The target was an N-acetyltransferase from Chloroflexota: MLEIRPATFEEILNLRHEVLRAGRPLESAYYPGDESGAGAHWGAWSGGELAACVSLYTVEGPSTQLRGAATAPQWRNRGIGEALMRTAIAAWWADTSAPRDLWCNARVAAITLYERLGFIPEGERFEFPQVGPHQRMRWVAP

The starting design was a 73-residue minibinder: MSRYEELARELVRVAAENPRLAQFLGMVVERLARLSEREFERWWRRFESGDVSSEDLFVELALYFMGDDDLPR

Computed backbone of the complex, before any changes:
Amino acid sequence: MLEIRPATFEEILNLRHEVLRAGRPLESAYYPGDESGAGAHWGAWSGGELAACVSLYTVEGPSTQLRGAATAPQWRNRGIGEALMRTAIAAWWADTSAPRDLWCNARVAAITLYERLGFIPEGERFEFPQVGPHQRMRWVAP
Amino acid sequence: MSRYEELARELVRVAAENPRLAQFLGMVVERLARLSEREFERWWRRFESGDVSSEDLFVELALYFMGDDDLPR
């Protein structure tokens, strides 16, 4: 049974590291605000195992940035990551104290996933060295 | 010269040698100046140790500040 809930940084750090920063020091999986407890982290558990994670951050603007979406290899292609992100976005939207602006920097290869979640492209694509083309995307309330 | 200024100078040198990185220089230096003391200390120690090249450190800082890559599902 899939359980989706808020998570601590400590609960999601290893998965984020293994998927997004494999072969690098664990500290490379820290994002701004994590050490101060500012991030809002979410996880999806299947059978007691963490299958996917994502985080939301309040940044200057103010706005909310979604980053760190990761799904463990053995759990991919089951809709778990998408379900997790839909839940986290819905919770953010329901929190009337949160900044109403939600965005991400999506790899071009992932744009269609983010479009299904309600994001639209904003501005021009940009190239990030060693990683490839990216597209800033903004979430639009239904 | 402060540690921030010493690190920032090295990032400027890297950007001068790597045109593809230069586009991120302003953002990286600006955000580096806003880090808490604890966050800055972590990056400073990596810089000071020499365990990573200054070019690789620049890339890591740019990734840290710009936002993360999402993997396809």
């Amino acid at each position: 049974m899939l359980e989706i809930r808020p998570a601590t940084f400590e609960e999601i750090l290893n998965l984020r590291h293994e998927v997004l920063r494999a072969g690098r020091p664990l500290e490379s999986a820290y994002y701004p605000g994590d050490e101060s407890g500012a991030g809002a982290h979410w996880g999806a558990w299947s059978g007691g195992e963490l299958a996917a994670c994502v985080s939301l951050y309040t940044v200057e603007g103010p706005s909310t940035q979604l980053r760190g979406a990761a799904t463990a290899p053995q759990w991919r292609n089951r809709g778990i990551g998408e379900a997790l992100m839909r839940t986290a976005i819905a919770a953010w939207w329901a929190d009337t104290s949160a900044p109403r602006d939600l965005w991400c920097n999506a790899r071009v290869a992932a744009i269609t996933l983010y479009e299904r979640l309600g994001f639209i492209p904003e501005g021009e694509r940009f190239e990030f060295p060693q990683v490839g083309p990216h597209q800033r995307m903004r979430w639009v309330a239904p | 010269m402060s540690r921030y200024e010493e690190l920032a100078r090295e990032l400027v040198r890297v950007a001068a040698e790597n045109p593809r990185l230069a586009q991120f220089l302003g953002m990286v230096v600006e955000r580096l100046a806003r880090l808490s003391e604890r966050e800055f200390e972590r990056w400073w120690r990596r810089f000071e140790s020499g365990d990573v090249s200054s070019e690789d450190l620049f890339v890591e800082l740019a990734l840290y500040f710009m936002g993360d890559d999402d993997l396809p599902r």

At the site, the binder's fourth helix lay against the target's strands. Binder Leu63 and Met66 met a hydrophobic patch around target Phe128, Tyr64 rested on target Tyr30, Tyr31 and Pro32, and hydrogen bonds tied the helix to target Gln65, Arg67 and Asn105. Binder Leu21 and Phe24, from the second helix, covered target Pro129, while the tail's Asp68 and Asp69 paired with target Arg21 and Arg107.

All structures and binding effects here were computed, not measured. Each mutant was built on and compared with the reference, the best binder up to that point.

## Mutant 1

Phe24→Met/Arg34→Asn/Arg46→Phe/Asp68→Glu ranked lower than the starting design. The model could not place it reliably, leaving no new contacts to inspect. Binder Arg34 and Arg46 had contributed little contact, so the likelier culprits were losing the Phe24 ring against target Phe128 and Pro129, or lengthening the acid that paired with target Arg21.

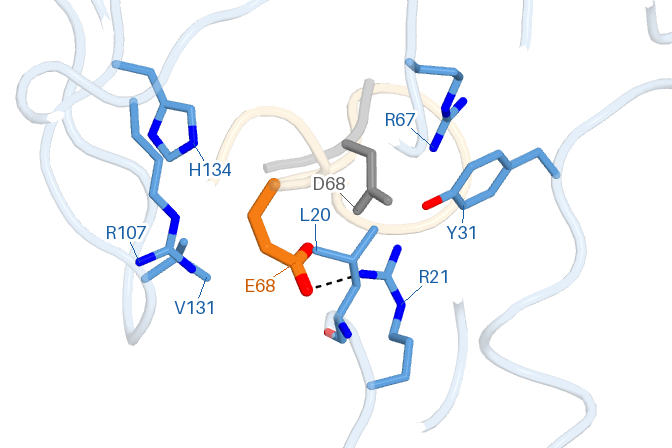
Asp68→Glu near target Arg21, Arg67 and Arg107, with the old side chain gray, the new one orange and target residues blue. Only one of the repeated predictions is pictured each time, with dashes for its possible hydrogen bonds; the description keeps to bonds found in a majority of the models.

## Mutant 2

Leu63→Gly/Tyr64→Ala was less likely to bind, by the model, and had no dependable pose. Leu63 had covered target Phe128 and Val131, and Tyr64 the target's Tyr30–Pro32 loop. Trimming both presumably removed much of the buried surface, and glycine may also have loosened the helix.

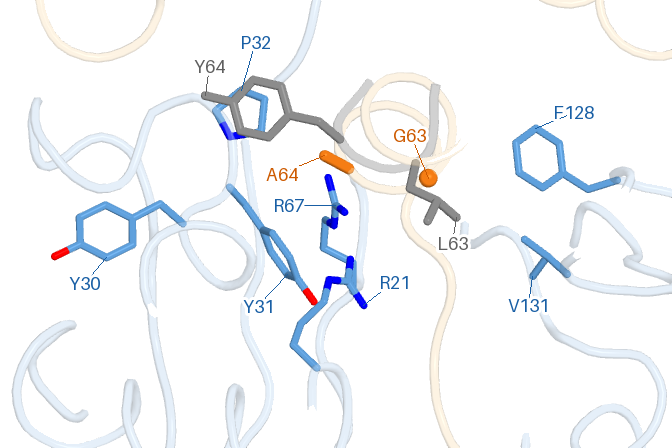
Leu63→Gly/Tyr64→Ala with target Tyr30, Tyr31, Pro32, Phe128 and Val131.

## Mutant 3

Phe24→Pro/Asp68→Glu also ranked lower, and its placement was uncertain. Proline removed the ring that lay against target Phe128 and Pro129 and probably distorted the second helix. The longer acid facing target Arg21 was again present, so its effect could not be separated.

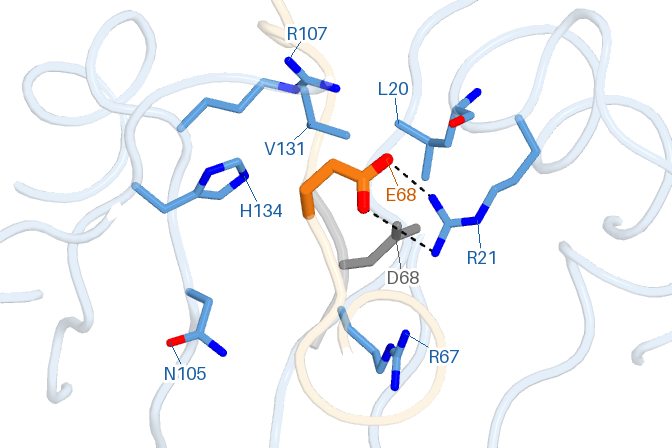
Asp68→Glu among target Leu20, Arg21, Arg107 and His134.

## Mutant 4

With Arg46→Leu/Met66→Val, the binder ranked lower and found no convincing pose. Arg46 had only grazed target Pro25, whereas Met66 had reached target Phe126 and Phe128. Short, β-branched valine seemed the likelier problem, having less reach and less liking for a helix.

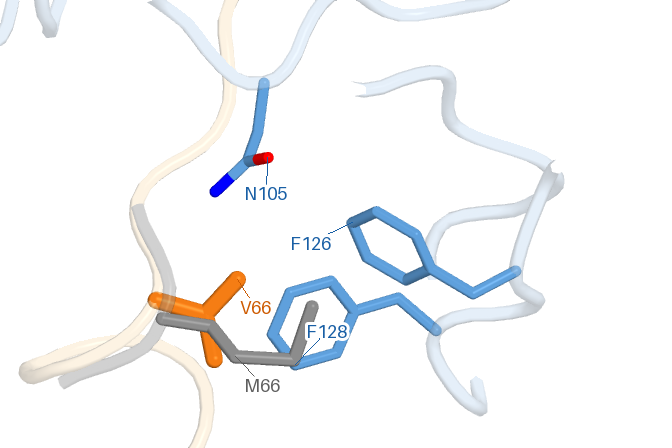
Met66→Val beside target Asn105, Phe126 and Phe128.

## Mutant 5

Phe24→Leu/Arg38→Glu/Arg42→Ile/Asp69→Ser was less likely to bind, by the model, which again could not settle on a complex. The mutations removed the ring at 24 and the salt bridges from Arg42 to target Glu35 and from Asp69 to target Arg107. They also put an acid near Glu35, so no single cause stood out.

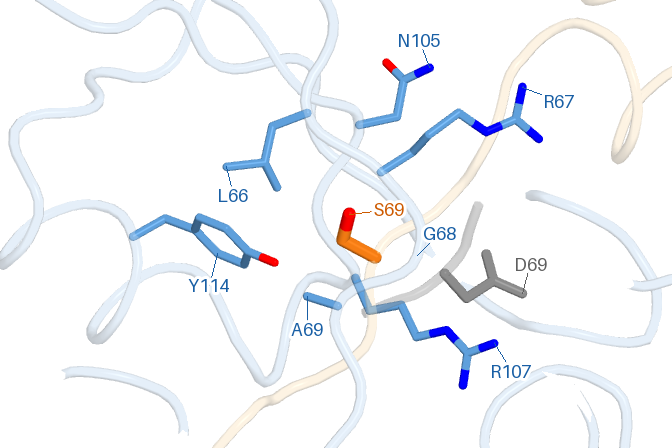
Asp69→Ser near target Arg67, Asn105, Arg107 and Tyr114.

## Mutant 6

Gln23→Met/Asp56→Gln/Glu60→Asp/Leu71→Glu ranked higher and became the reference. Met23 gained hydrophobic contact with target Phe126, the longer Gln56 hydrogen-bonded to target Gln130, and Asp60 preserved the salt bridge to target Arg24.

In the tail, Leu71 had made only glancing contacts, whereas Glu71 lay against target Val19 and Arg76 and formed backbone hydrogen bonds with target Ala69 and Thr71. Binder Asp70 and Pro72 gained hydrogen bonds too. Better anchoring of the tail plausibly helped, though the four mutations shared the credit.

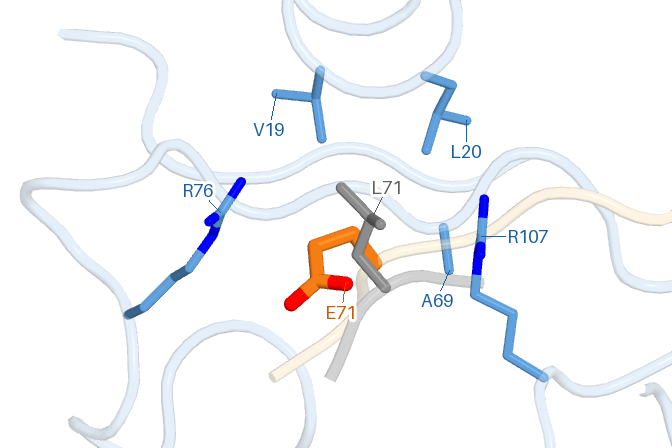
Leu71→Glu with target Val19, Leu20, Ala69, Arg76 and Arg107.

## Mutant 7

Arg34→Pro/Arg42→Val/Asp70→Thr/Pro72→Phe ranked below the new reference. The arginines' salt bridges to target Glu60 and Glu35 disappeared, and proline probably strained the second helix. Thr70 kept a hydrogen bond to target Tyr114 but not to Arg107. Phe72 still touched target Met85 and Leu113, but lacked the hydrogen bond to target Thr71. The extra bulk apparently could not repay these polar losses.

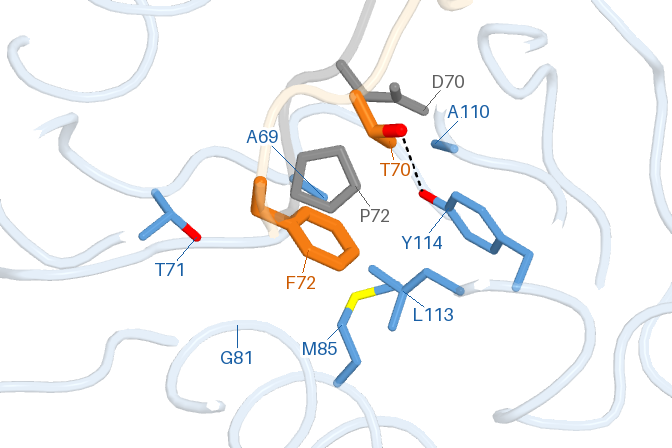
Asp70→Thr/Pro72→Phe near target Thr71, Met85, Leu113 and Tyr114.

## Mutant 8

Met23→Val/Ala62→Arg left the binder less likely to bind, by the model. Val23 did not reach target Phe126. Arg62 hydrogen-bonded to the backbone of target Glu127 and lay across Phe128 and Pro129, while binder Phe24 lost its hold on that patch. The arginine seemed to have displaced a better-suited aromatic ring.

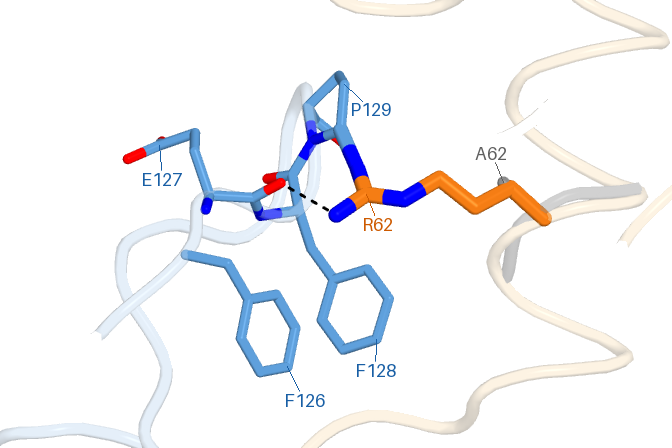
Ala62→Arg beside target Phe126, Glu127, Phe128 and Pro129.

## Mutant 9

Arg20→Val/Phe65→His ranked about level with the reference and was not kept. Val20 only brushed target Pro129, and His65, like the phenylalanine before it, only brushed target Arg67. Both positions appeared peripheral. Binder Met23 also left target Phe126, with no evident net cost.

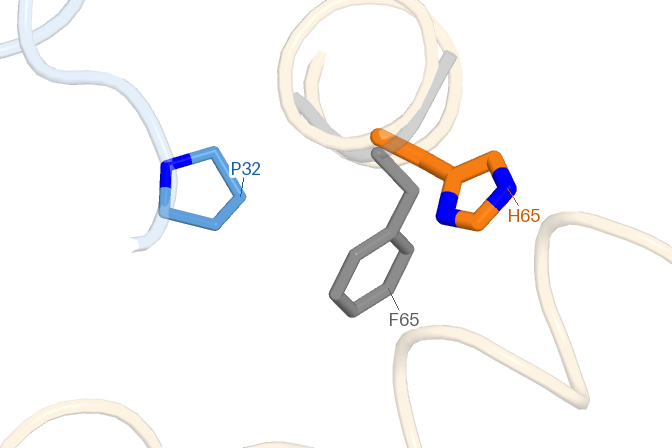
Phe65→His near target Pro32.

## Mutant 10

The ranking fell with Glu39→Asn/Asp69→Ile. Position 39 made little contact either way. Ile69 gave up salt bridges to target Arg21 and Arg107 and moved against target Cys104, Ala106 and Tyr114, pairing its backbone with Asn105. Binder Asp70 meanwhile lost its hydrogen bonds to target Arg107 and Tyr114. The branched side chain may have crowded this recess, though the contacts did not establish that.

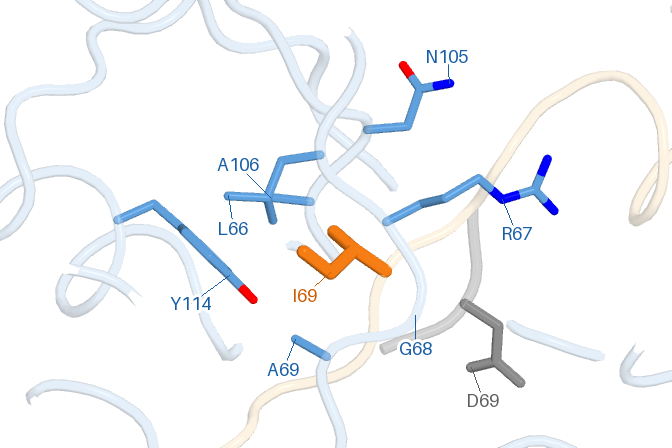
Asp69→Ile among target Leu66, Asn105, Ala106 and Tyr114.

## Mutant 11

Arg42→Asn/Asp60→Thr/Asp68→Ile/Glu71→Gln ranked lower. Asn42 reduced the salt bridge with target Glu35 to a hydrogen bond, while Thr60 and Ile68 gave up those with target Arg24 and Arg21. Gln71 lost the backbone bonds to target Ala69 and Thr71. Ile68 did spread over target Phe126, Phe128 and Val131, but hydrophobic contact apparently could not replace so much polar anchoring.

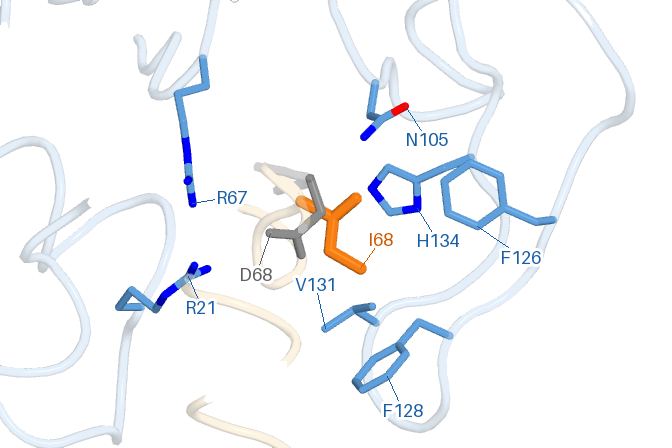
Asp68→Ile with target Arg21, Phe126, Phe128, Val131 and His134.

## Mutant 12

Glu39→Pro/Asp69→Ala was more likely to bind, by the model, and took over as the reference. Pro39 rested against target Glu35, removing an acid from an acidic neighborhood. Binder Ala69 surrendered its salt bridges, settled against target Cys104 and Tyr114, and paired its backbone with target Ala69 and Asn105.

Isoleucine had entered the same recess, with similar losses at binder Asp70, yet ranked lower. A small side chain may therefore have fitted better, although position 39 also differed between those mutants.

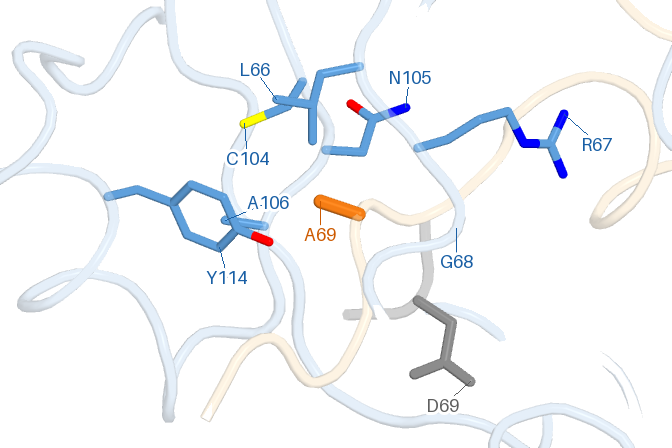
Asp69→Ala near target Cys104, Asn105 and Tyr114, with the old binder laid onto the new pose.

## Mutant 13

Pro39→Arg/Arg73→Tyr ranked far lower. Arg39 formed salt bridges with target Glu27 and Glu35, and Tyr73 hydrogen-bonded to target Thr71, where the arginine had only hovered. Binder Pro72 lost its own bond to Thr71, and binder Ala62 left target Phe128. The tail may have been disturbed, but these contacts did not explain so large a drop.

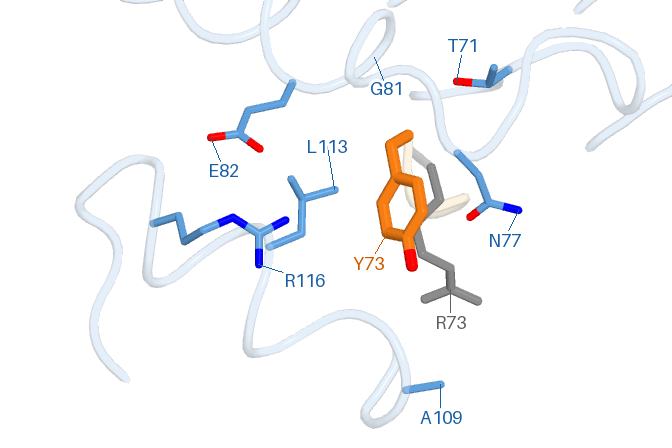
Arg73→Tyr near target Thr71, Asn77, Glu82 and Leu113.

## Mutant 14

By the model, Arg38→Tyr/Asp70→Glu was less likely to bind. Tyr38 made fuller contact with target Glu35 but removed a positive charge beside it. Glu70 kept the salt bridge to target Arg107 and lost the hydrogen bond to target Tyr114, suggesting that the shorter acid suited this spot better.

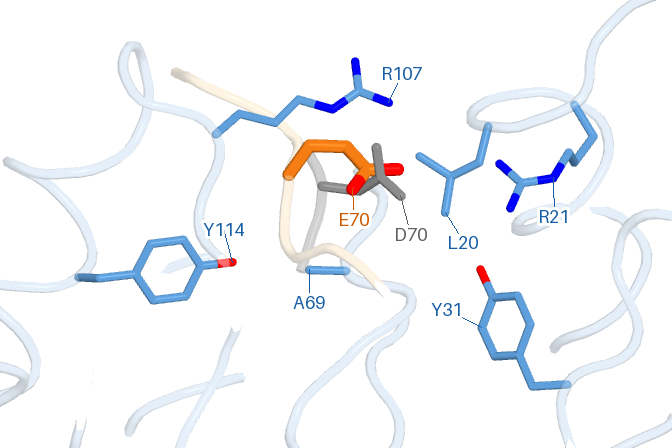
Asp70→Glu with target Leu20, Arg107 and Tyr114.

## Mutant 15

Arg34→His/Gln56→Phe ranked below the reference. Arg34 had only skimmed target Glu60 in the current pose, and histidine made no lasting contact. Phenylalanine could not replace the hydrogen bond from Gln56 to target Gln130. Binder Glu55 picked one up instead, but this polar edge seemed a poor place for a hydrophobic ring.

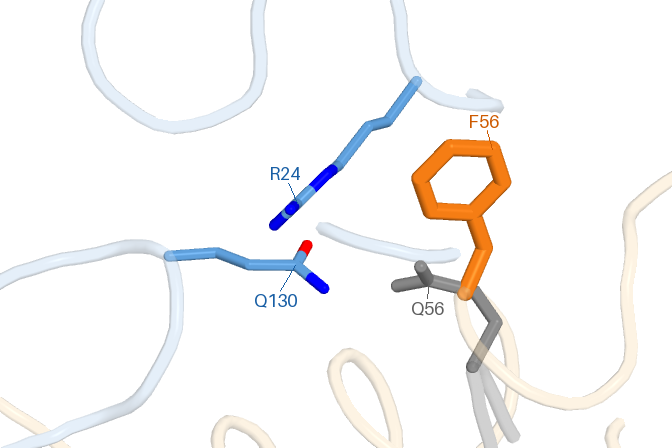
Gln56→Phe near target Arg24 and Gln130.

## Mutant 16

Gln56→Glu/Glu71→Leu lowered the ranking as well. Glu56 lost the hydrogen bond to target Gln130 and formed no salt bridge with nearby Arg24. Leu71 touched target Ala110, where the glutamate had by now been making little contact, but binder Ala69 left target Cys104 and Phe24 left target Phe126. Either the missing amide or a shifted tail could have been responsible.

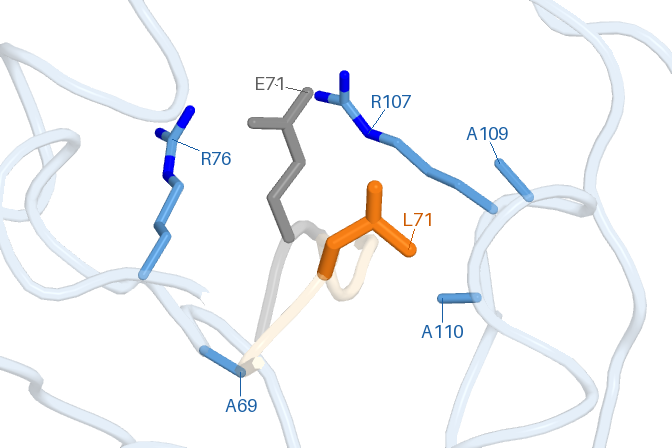
Glu71→Leu near target Arg76, Arg107 and Ala110.

## Mutant 17

Phe24→Tyr/Asp68→Asn ranked higher and was kept. Tyr24 stayed against target Pro129 and traded the contacts with Phe126 and Phe128 for a hydrogen bond to the backbone of target Glu127. Asn68 gave up a salt bridge to target Arg107, retained the hydrogen bond to His134 and gained a backbone bond with target Gly68. Both mutations roughly preserved side-chain shape, which may have let them add hydrogen bonds without upsetting the pose.

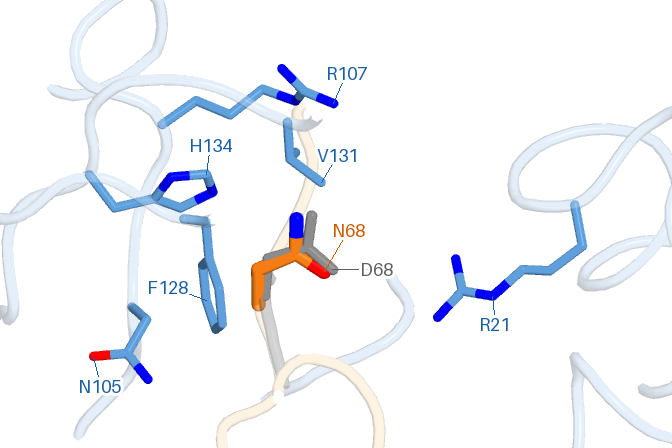
Asp68→Asn with target Arg21, Asn105, Arg107 and His134.

## What the predictions favored

Mutant 17 was the best overall, ranking far above the start, with a confidently predicted interface. It carried Gln23→Met/Phe24→Tyr/Glu39→Pro/Asp56→Gln/Glu60→Asp/Asp68→Asn/Asp69→Ala/Leu71→Glu.

Its sequence was: MSRYEELARELVRVAAENPRLAMYLGMVVERLARLSERPFERWWRRFESGDVSSEQLFVDLALYFMGNADEPR

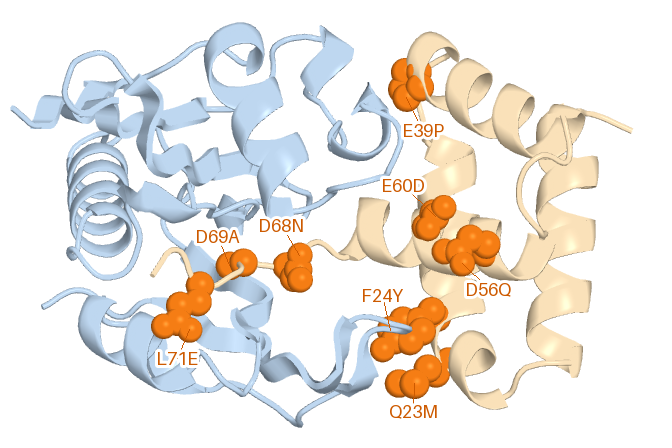
The final complex, with the target pale blue, the binder pale orange and side chains that differ from the start as orange spheres.

Mutations always came in groups, so preferences at single positions remained inferences. The predictions favored large hydrophobic side chains at binder positions 63, 64 and 66, covering the target's Phe128 patch and Tyr30–Pro32 loop, and an aromatic ring at 24 beside target Pro129. Around that core they favored Gln56 facing target Gln130, Arg34 facing target Glu60, and Arg42 with an uncharged Pro39 beside target Glu35.

In the tail, they favored backbone hydrogen bonds to the target, supported by compact side chains: Asn68 by target His134, Ala69 against target Cys104 and Tyr114, Asp70 paired with target Arg107, and Pro72 beside target Thr71 and Met85. They disfavored trimming the hydrophobic core, crowding position 24 with a long residue at 62, placing proline in the second helix, and exchanging polar anchors or compact tail residues for bulk.